The target, a DUF1508 domain-containing protein from Amycolatopsis: MAAARFQIFRAESDRVLWRFLSANNRSIARSAEDFPDPGACMVSLKELIRVVDTASILTVRTGQGLWRWQLRAGSADLAVSGRQYQRRIRASDAGSAFQDLAGKVQDVADLRAVSFDRTGT

The starting binder, a nanobody: QVQLQESGGGLVQPGGSLRLSCAASGSIRSFPFVGWYRQVPGKERELVATIMSDGDTFFADSARGRFTISRGNAKNTVYLQMNNLKPEDTAVYYCWSFYFKKGGDETWGQGTQVTVSS

Structure prediction before any mutation:
Amino acid sequence: MAAARFQIFRAESDRVLWRFLSANNRSIARSAEDFPDPGACMVSLKELIRVVDTASILTVRTGQGLWRWQLRAGSADLAVSGRQYQRRIRASDAGSAFQDLAGKVQDVADLRAVSFDRTGT
Amino acid sequence: QVQLQESGGGLVQPGGSLRLSCAASGSIRSFPFVGWYRQVPGKERELVATIMSDGDTFFADSARGRFTISRGNAKNTVYLQMNNLKPEDTAVYYCWSFYFKKGGDETWGQGTQVTVSS
């Protein structure tokens, strides 16, 4: 059975991000920042996993009139939603669902590295 | 508790090669992410190369094309092959990994000195 999981991937210009995928490979969340290398990304992901259960979910209205959620620990945004939502409550609920799913990740063996720049652009 | 042990450092002439090893022991079941870092005294550690559990690799610009990283036959070992070494590669080289278990921590090796000098 496929499970929700983190992936580290390369974006354009060799920047690195993490994303959190659903069991059917839909993007639930991604890192709020990009990183110069996989090491920096892994450090940020470790911090995310350490705090995800207790971090705050904030909802933000986009310039397109939609909603997204952000996960914030202290003053740092660590994660953002992988999609936007028509209503604020849907974004809020999705953020809480991310916390529940990500809080169940127990092992780095669930990580993968995938380069989008090598496969699509 | 996971422990990392580096080996393979030494003195080498410019243009030479060295192979560094990082071996893990303890309660690790796999070696899912390994980074090699290096540090020159007075400077911050810098990433040299990484290898993920699926074999994907990354190299810093300073290492790309000269270094390769691989996993050994034993699942607890990673190698850094350094070719065409230059004086600016002189540093202490560390391997690094960590677990994503709740309460887990990052693990560093003790470091191995690489000196490139004529």

The starting nanobody sits against a target helix bearing P38, M42, V43, L45, K46 and I49, and reaches the loop residues around V108. Numbering runs sequentially along each chain, without an antibody scheme. All structures and binding changes here come from a model's predictions, not from measurement. Each design alters the template, meaning the best binder so far.

Design 1 makes P32V in CDR1 and F100L in CDR3. P32 rests on target V108, while F100 contacts target M42, L45, I49, V108 and L111. True or false: this variant is predicted to outperform the template.

Result: False, it underperforms, and the model cannot place it reliably. Losing proline's rigidity or the aromatic ring could be responsible; the pair does not separate them.

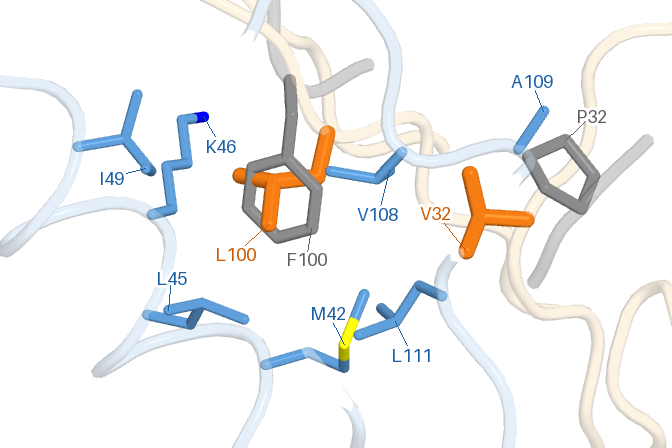
P32V and F100L near target M42, I49 and V108, with old side chains gray, new ones orange and target residues blue. Each close-up shows one of several predicted models, with close polar atoms joined by dashes; only those that persist from model to model count as bonds in the text.

Design 2 pairs P32V with F100I, altering the same hydrophobic contacts. Is predicted binding diminished?

Result: Yes, again with an uncertain pose. The shared valine is a suspect, though it is never tested alone. The starting binder remains the template.

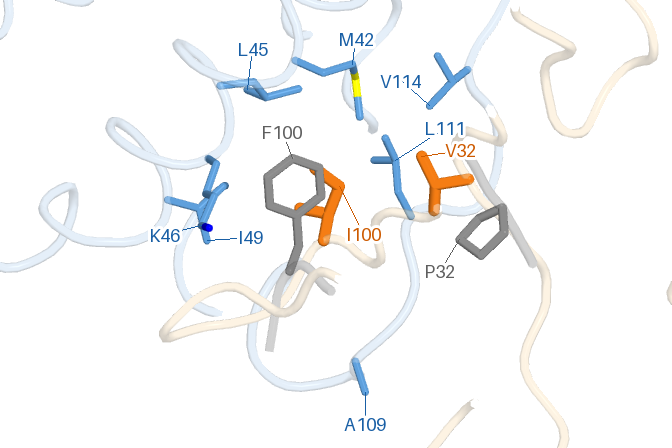
P32V and F100I near target M42, L45 and I49.

Design 3 makes F58W in CDR2 and K101R in CDR3. F58 lies against target D37 and P38, and K101 forms a backbone hydrogen bond with target Q106. Up, down or flat: how does predicted binding move?

Result: Up, and this becomes the template. W58 keeps both partners, whereas R101 only grazes Q106. Framework R64 gains a salt bridge to target D117 as packing shifts elsewhere. The larger ring may cover the helix's start better, but the credit belongs to the pair.

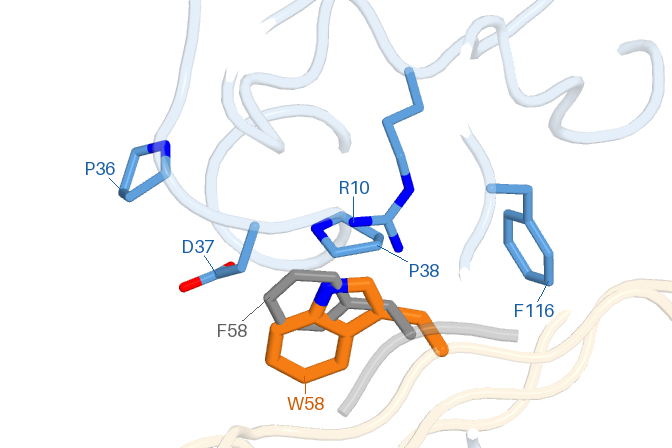
F58W near target D37, P38 and F116.

Design 4 makes M52F in CDR2 and K102R in CDR3. M52 touches target L111; K102 forms a salt bridge with target D53 and a hydrogen bond to the target's G103 backbone. On predicted binding, should the pair go into affinity maturation?

Result: No, it seems to undermine binding, and no dependable pose emerges. Arginine keeps the charge but changes its shape and reach, which might matter; the two effects cannot be separated here.

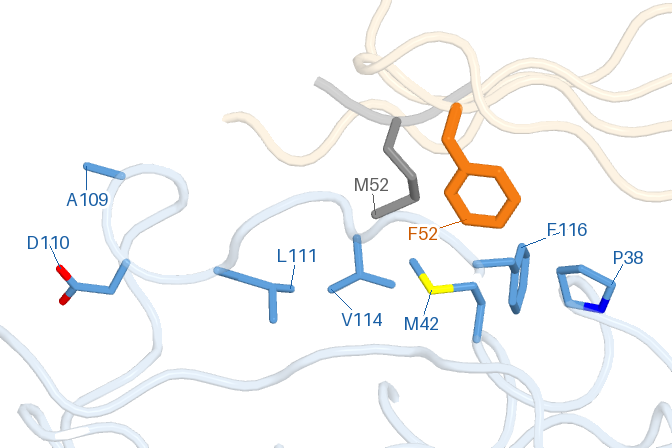
M52F near target P38, L111 and F116.

Design 5 makes W58L alone, replacing the ring against target D37 and P38. Could you say whether this is favourable for predicted binding?

Result: No, strongly unfavourable, with no trustworthy pose. Hydrophobicity alone appears insufficient: leucine lacks the broad, flat face that stacks well on proline.

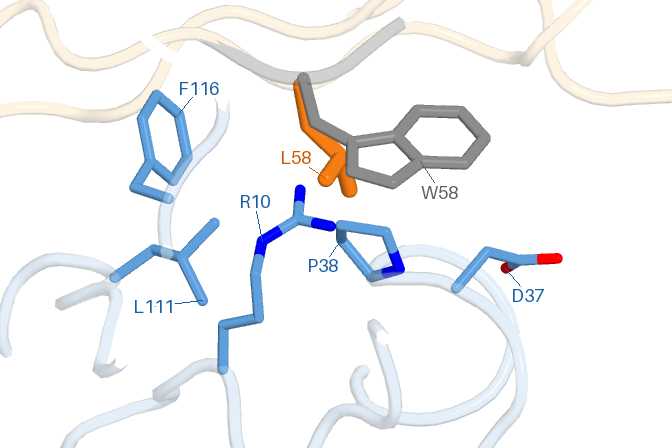
W58L laid onto the template's pose, near target D37, P38 and F116.

Design 6 makes D56Q and F59L in CDR2. D56 has no steady target contact, and F59 only brushes target T121. True or false: the model expects this variant to outperform the template.

Result: False, the two roughly tie, and the template stays. Q56 hydrogen-bonds to the target backbone at V114 and F116, and L59 brushes target T119. The new bonds may merely replace bonds to water.

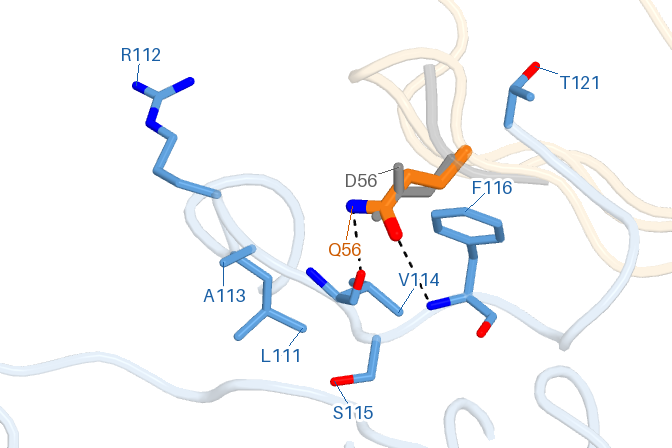
D56Q near target V114, S115 and F116.

Design 7 makes W58E and F100R. W58 covers target D37 and P38; F100 lies against target M42, L45, I49 and V108, with a backbone bond to target D107. Is modelled binding diminished?

Result: Yes, severely, and the pose is unresolved. Glutamate would bring negative charge beside D37, and arginine positive charge to a greasy patch near target K46. Either could be costly.

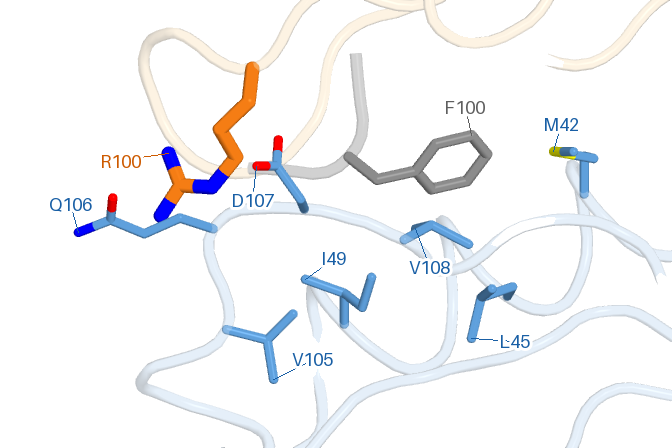
F100R laid onto the template's pose, near target M42, L45, I49 and V108.

Design 8 makes F98G in CDR3, where the ring contacts target M42, V43 and K46. Up, down or flat for predicted binding?

Result: Far down, without a reliable pose. Glycine probably leaves a gap against the helix and may also loosen CDR3.

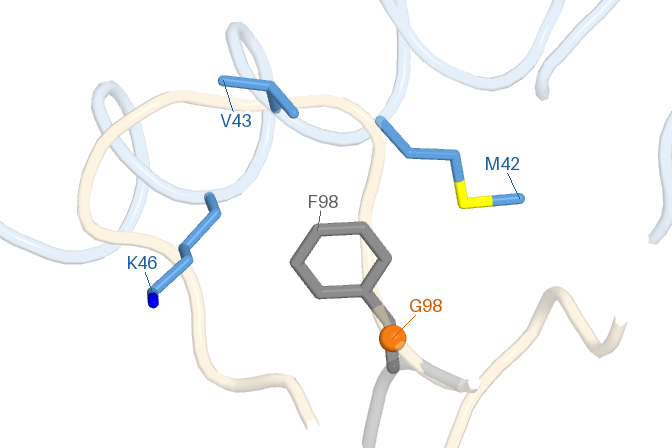
F98G laid onto the template's pose, near target M42, V43 and K46.

Design 9 makes D54Y and W58F in CDR2. D54 has no lasting contact, while W58 sits on target D37 and P38. Do the predictions support taking this pair into maturation?

Result: No, it seems to undermine binding badly, and placement is uncertain. The starting binder also has F58, so losing tryptophan may not be the whole explanation; tyrosine could disturb the CDR2 turn.

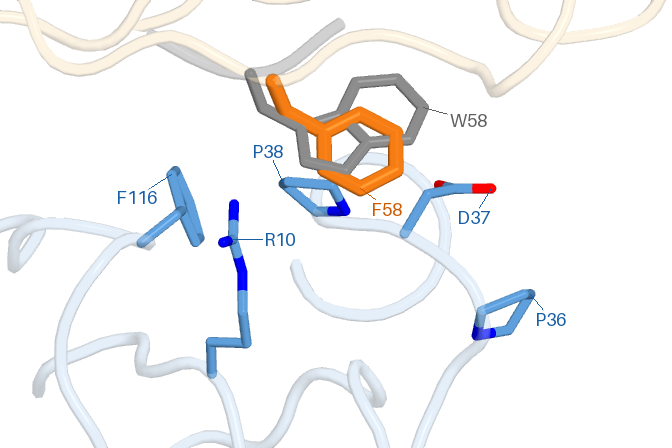
W58F near target D37, P38 and F116.

Design 10 makes S53R and D56N, at CDR2 positions without steady target contacts. Is this a favourable change for predicted binding?

Result: Yes, and both are carried forward. R53 leans on target A109, while N56 rests on target A113 and hydrogen-bonds to its backbone. Besides adding contacts, the pair makes CDR2 less negative, which may suit a loop carrying target D110 and D117.

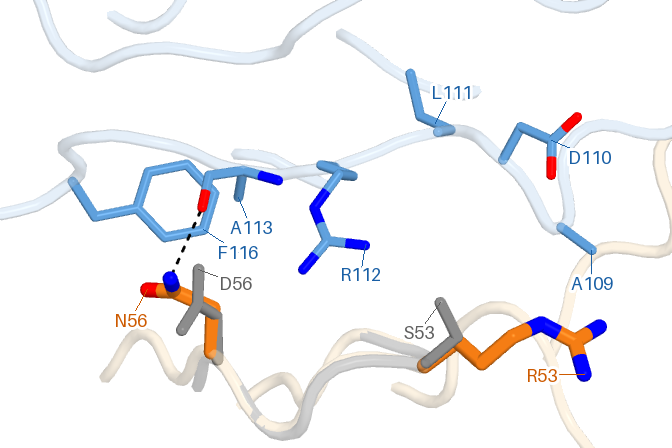
S53R and D56N near target A109, D110 and A113.

Design 11 makes R53I and F100G. R53 touches target A109, and F100 touches target M42, K46 and V108. True or false: this variant is predicted to beat the template.

Result: False, they are about level, so the template is kept. I53 only skims target A109, L111 and R112, and G100 skims target D107. The contacts do not explain why so much packing can go, but the ring at 100 appears dispensable here.

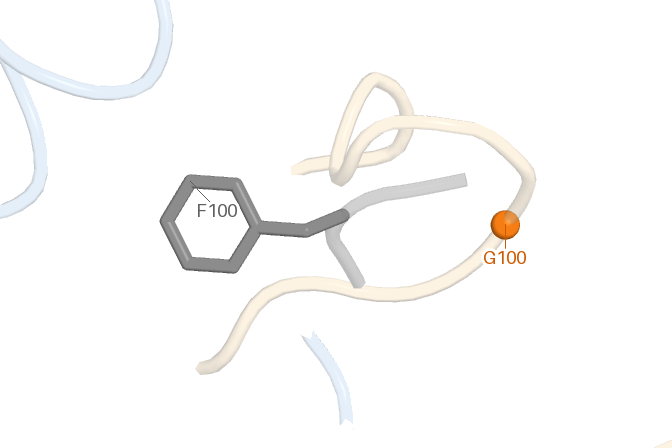
F100G, with the old binder laid onto the new pose and no target residue near enough to draw.

Design 12 makes F33Q in CDR1 and R101V in CDR3. F33 contacts target P38 and M42, while R101 lightly touches target Q106 and D107. Is computed binding diminished?

Result: Yes, and both are dropped. Q33 meets target M42 and L111, V101 settles against Q106 and D107, and binder G104 loses its backbone bond to target K46. A polar amide among hydrophobic residues is a plausible cost, though it is not isolated.

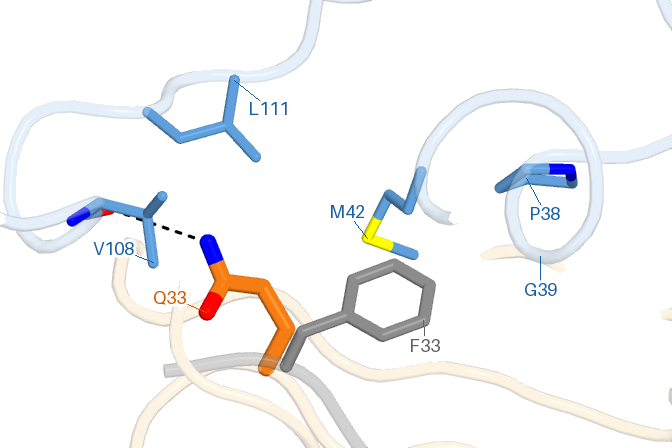
F33Q near target P38, M42 and L111.

Design 13 makes M52F alone. In the current template, M52 touches target L111 and A113. Does predicted binding go up, go down or stay flat?

Result: Up, giving a new template. F52 contacts target I8, P38, A113 and F116, apparently filling the hydrophobic space between strand, helix and loop. Binder T57 gains a backbone bond with target D117, although binder R64 nears the like-charged target R10. Design 4's loss therefore probably reflects K102R or the earlier CDR2 sequence.

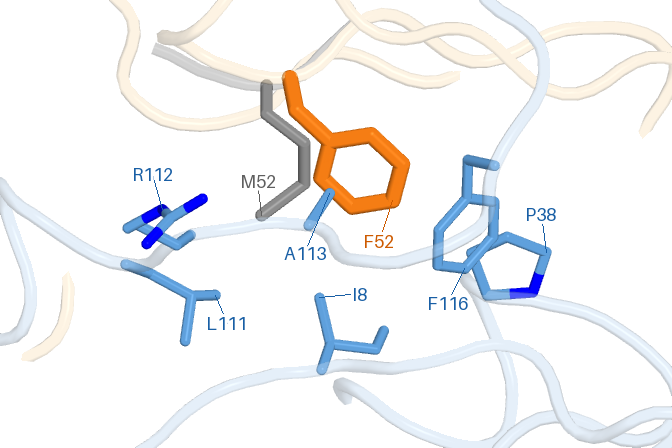
M52F near target I8, P38, A113 and F116.

Design 14 makes F98L and F100L. F98 contacts target M42, V43 and K46; F100 contacts target M42, K46, I49 and V108, and bonds backbone to backbone with V108. Should these enter maturation, going by the model?

Result: Yes, they seem to boost binding and join the template. L98 retains M42 and K46, while L100 keeps its predecessor's contacts and adds target L45. Two leucines may fit along the helix more easily than two rings. This also strengthens the suspicion against P32V in design 1, though the templates differ.

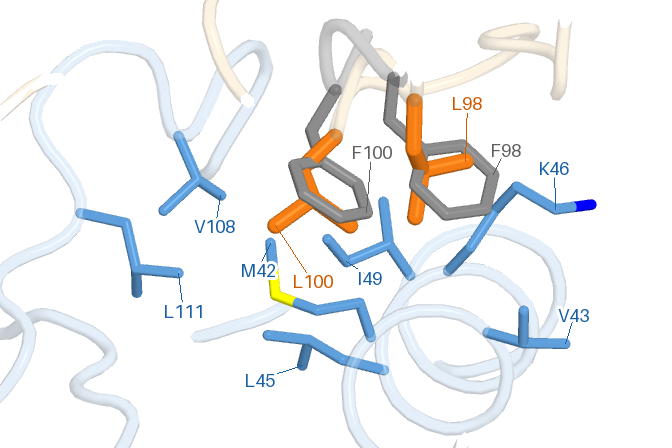
F98L and F100L near target M42, L45, K46 and I49.

Design 15 makes F52H and K102M. F52 is surrounded by target I8, P38, M42, A113 and F116, and K102 pairs with target D53. Would you call this favourable for predicted binding?

Result: No, highly unfavourable, and the template stands. The pose shifts: H52 turns to target L111 and bonds to its backbone, while M102 scarcely reaches target Q106. Binder D54, G55 and T57 lose hydrogen bonds to the target loop. A more polar ring and a missing salt bridge could both contribute.

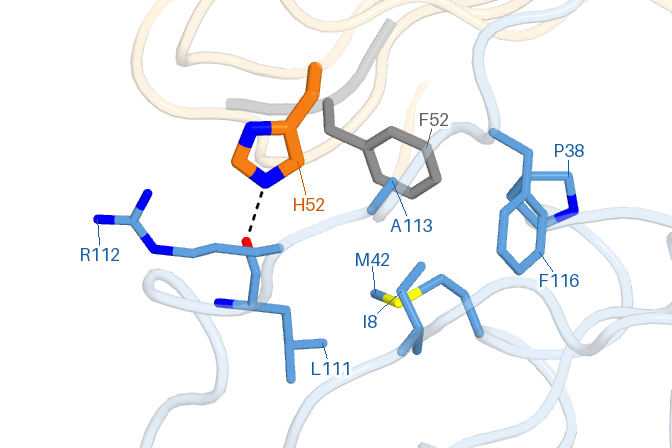
F52H near target I8, P38, L111 and F116.

Design 16 makes G55Q in CDR2 and E106D in CDR3. G55 hydrogen-bonds through its backbone to target T119, and E106 grazes target V43 and K46. True or false: predicted binding surpasses the template's.

Result: False, it is essentially a tie, and neither is kept. Q55 retains the bond to T119's backbone, and binder D105 and D106 form salt bridges with K46. Such pairings may gain little if exposed to water.

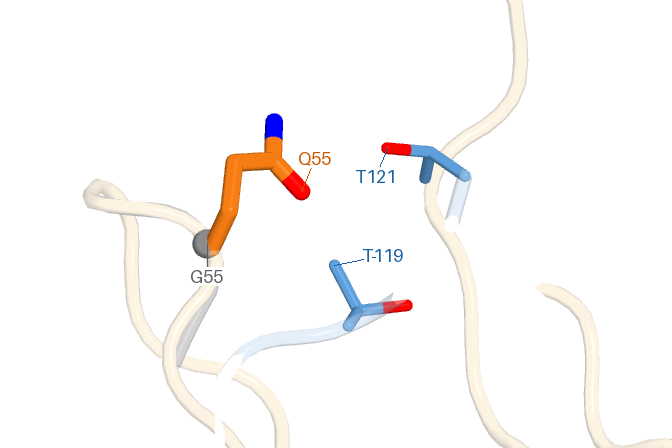
G55Q near target T119 and T121.

The best binder overall is design 14, carrying M52F, S53R, D56N, F58W, F98L, F100L and K101R. It has a confidently modelled interface and is predicted to bind far better than the start.

Its sequence: QVQLQESGGGLVQPGGSLRLSCAASGSIRSFPFVGWYRQVPGKERELVATIFRDGNTWFADSARGRFTISRGNAKNTVYLQMNNLKPEDTAVYYCWSLYLRKGGDETWGQGTQVTVSS

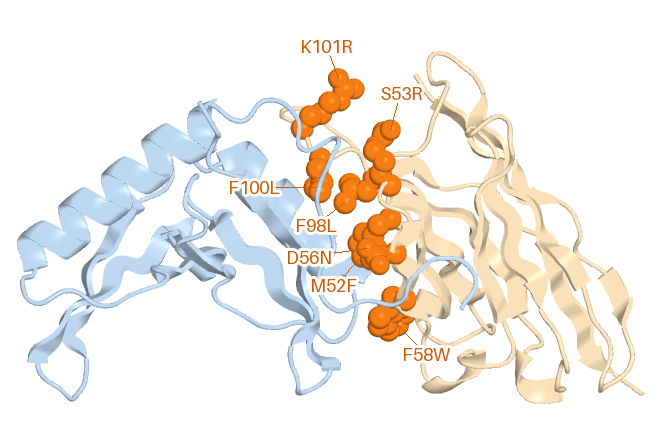
The final complex, with the target pale blue, the binder pale orange and side chains that differ from the start as orange spheres.

For this target, the predictions favour large aromatics in the binder's CDR2: phenylalanine at 52 among target I8, P38, M42, A113 and F116, and tryptophan at 58 over target D37 and P38. Along the helix they favour hydrophobic side chains, with leucines at binder 98 and 100 doing best as a pair, although 100 tolerates glycine in one design. Binder R53 and N56 together suit the target loop at A109 and A113, and neighbouring CDR2 residues add backbone hydrogen bonds.

The predictions argue against leucine at binder 58 and glycine at 98. On evidence from paired substitutions only, they also favour keeping binder P32, F33, D54 and K102, the partner of target D53, and avoiding polar or charged replacements at the hydrophobic contacts. Extra hydrogen bonds or salt bridges at the rim do not by themselves promise better predicted binding.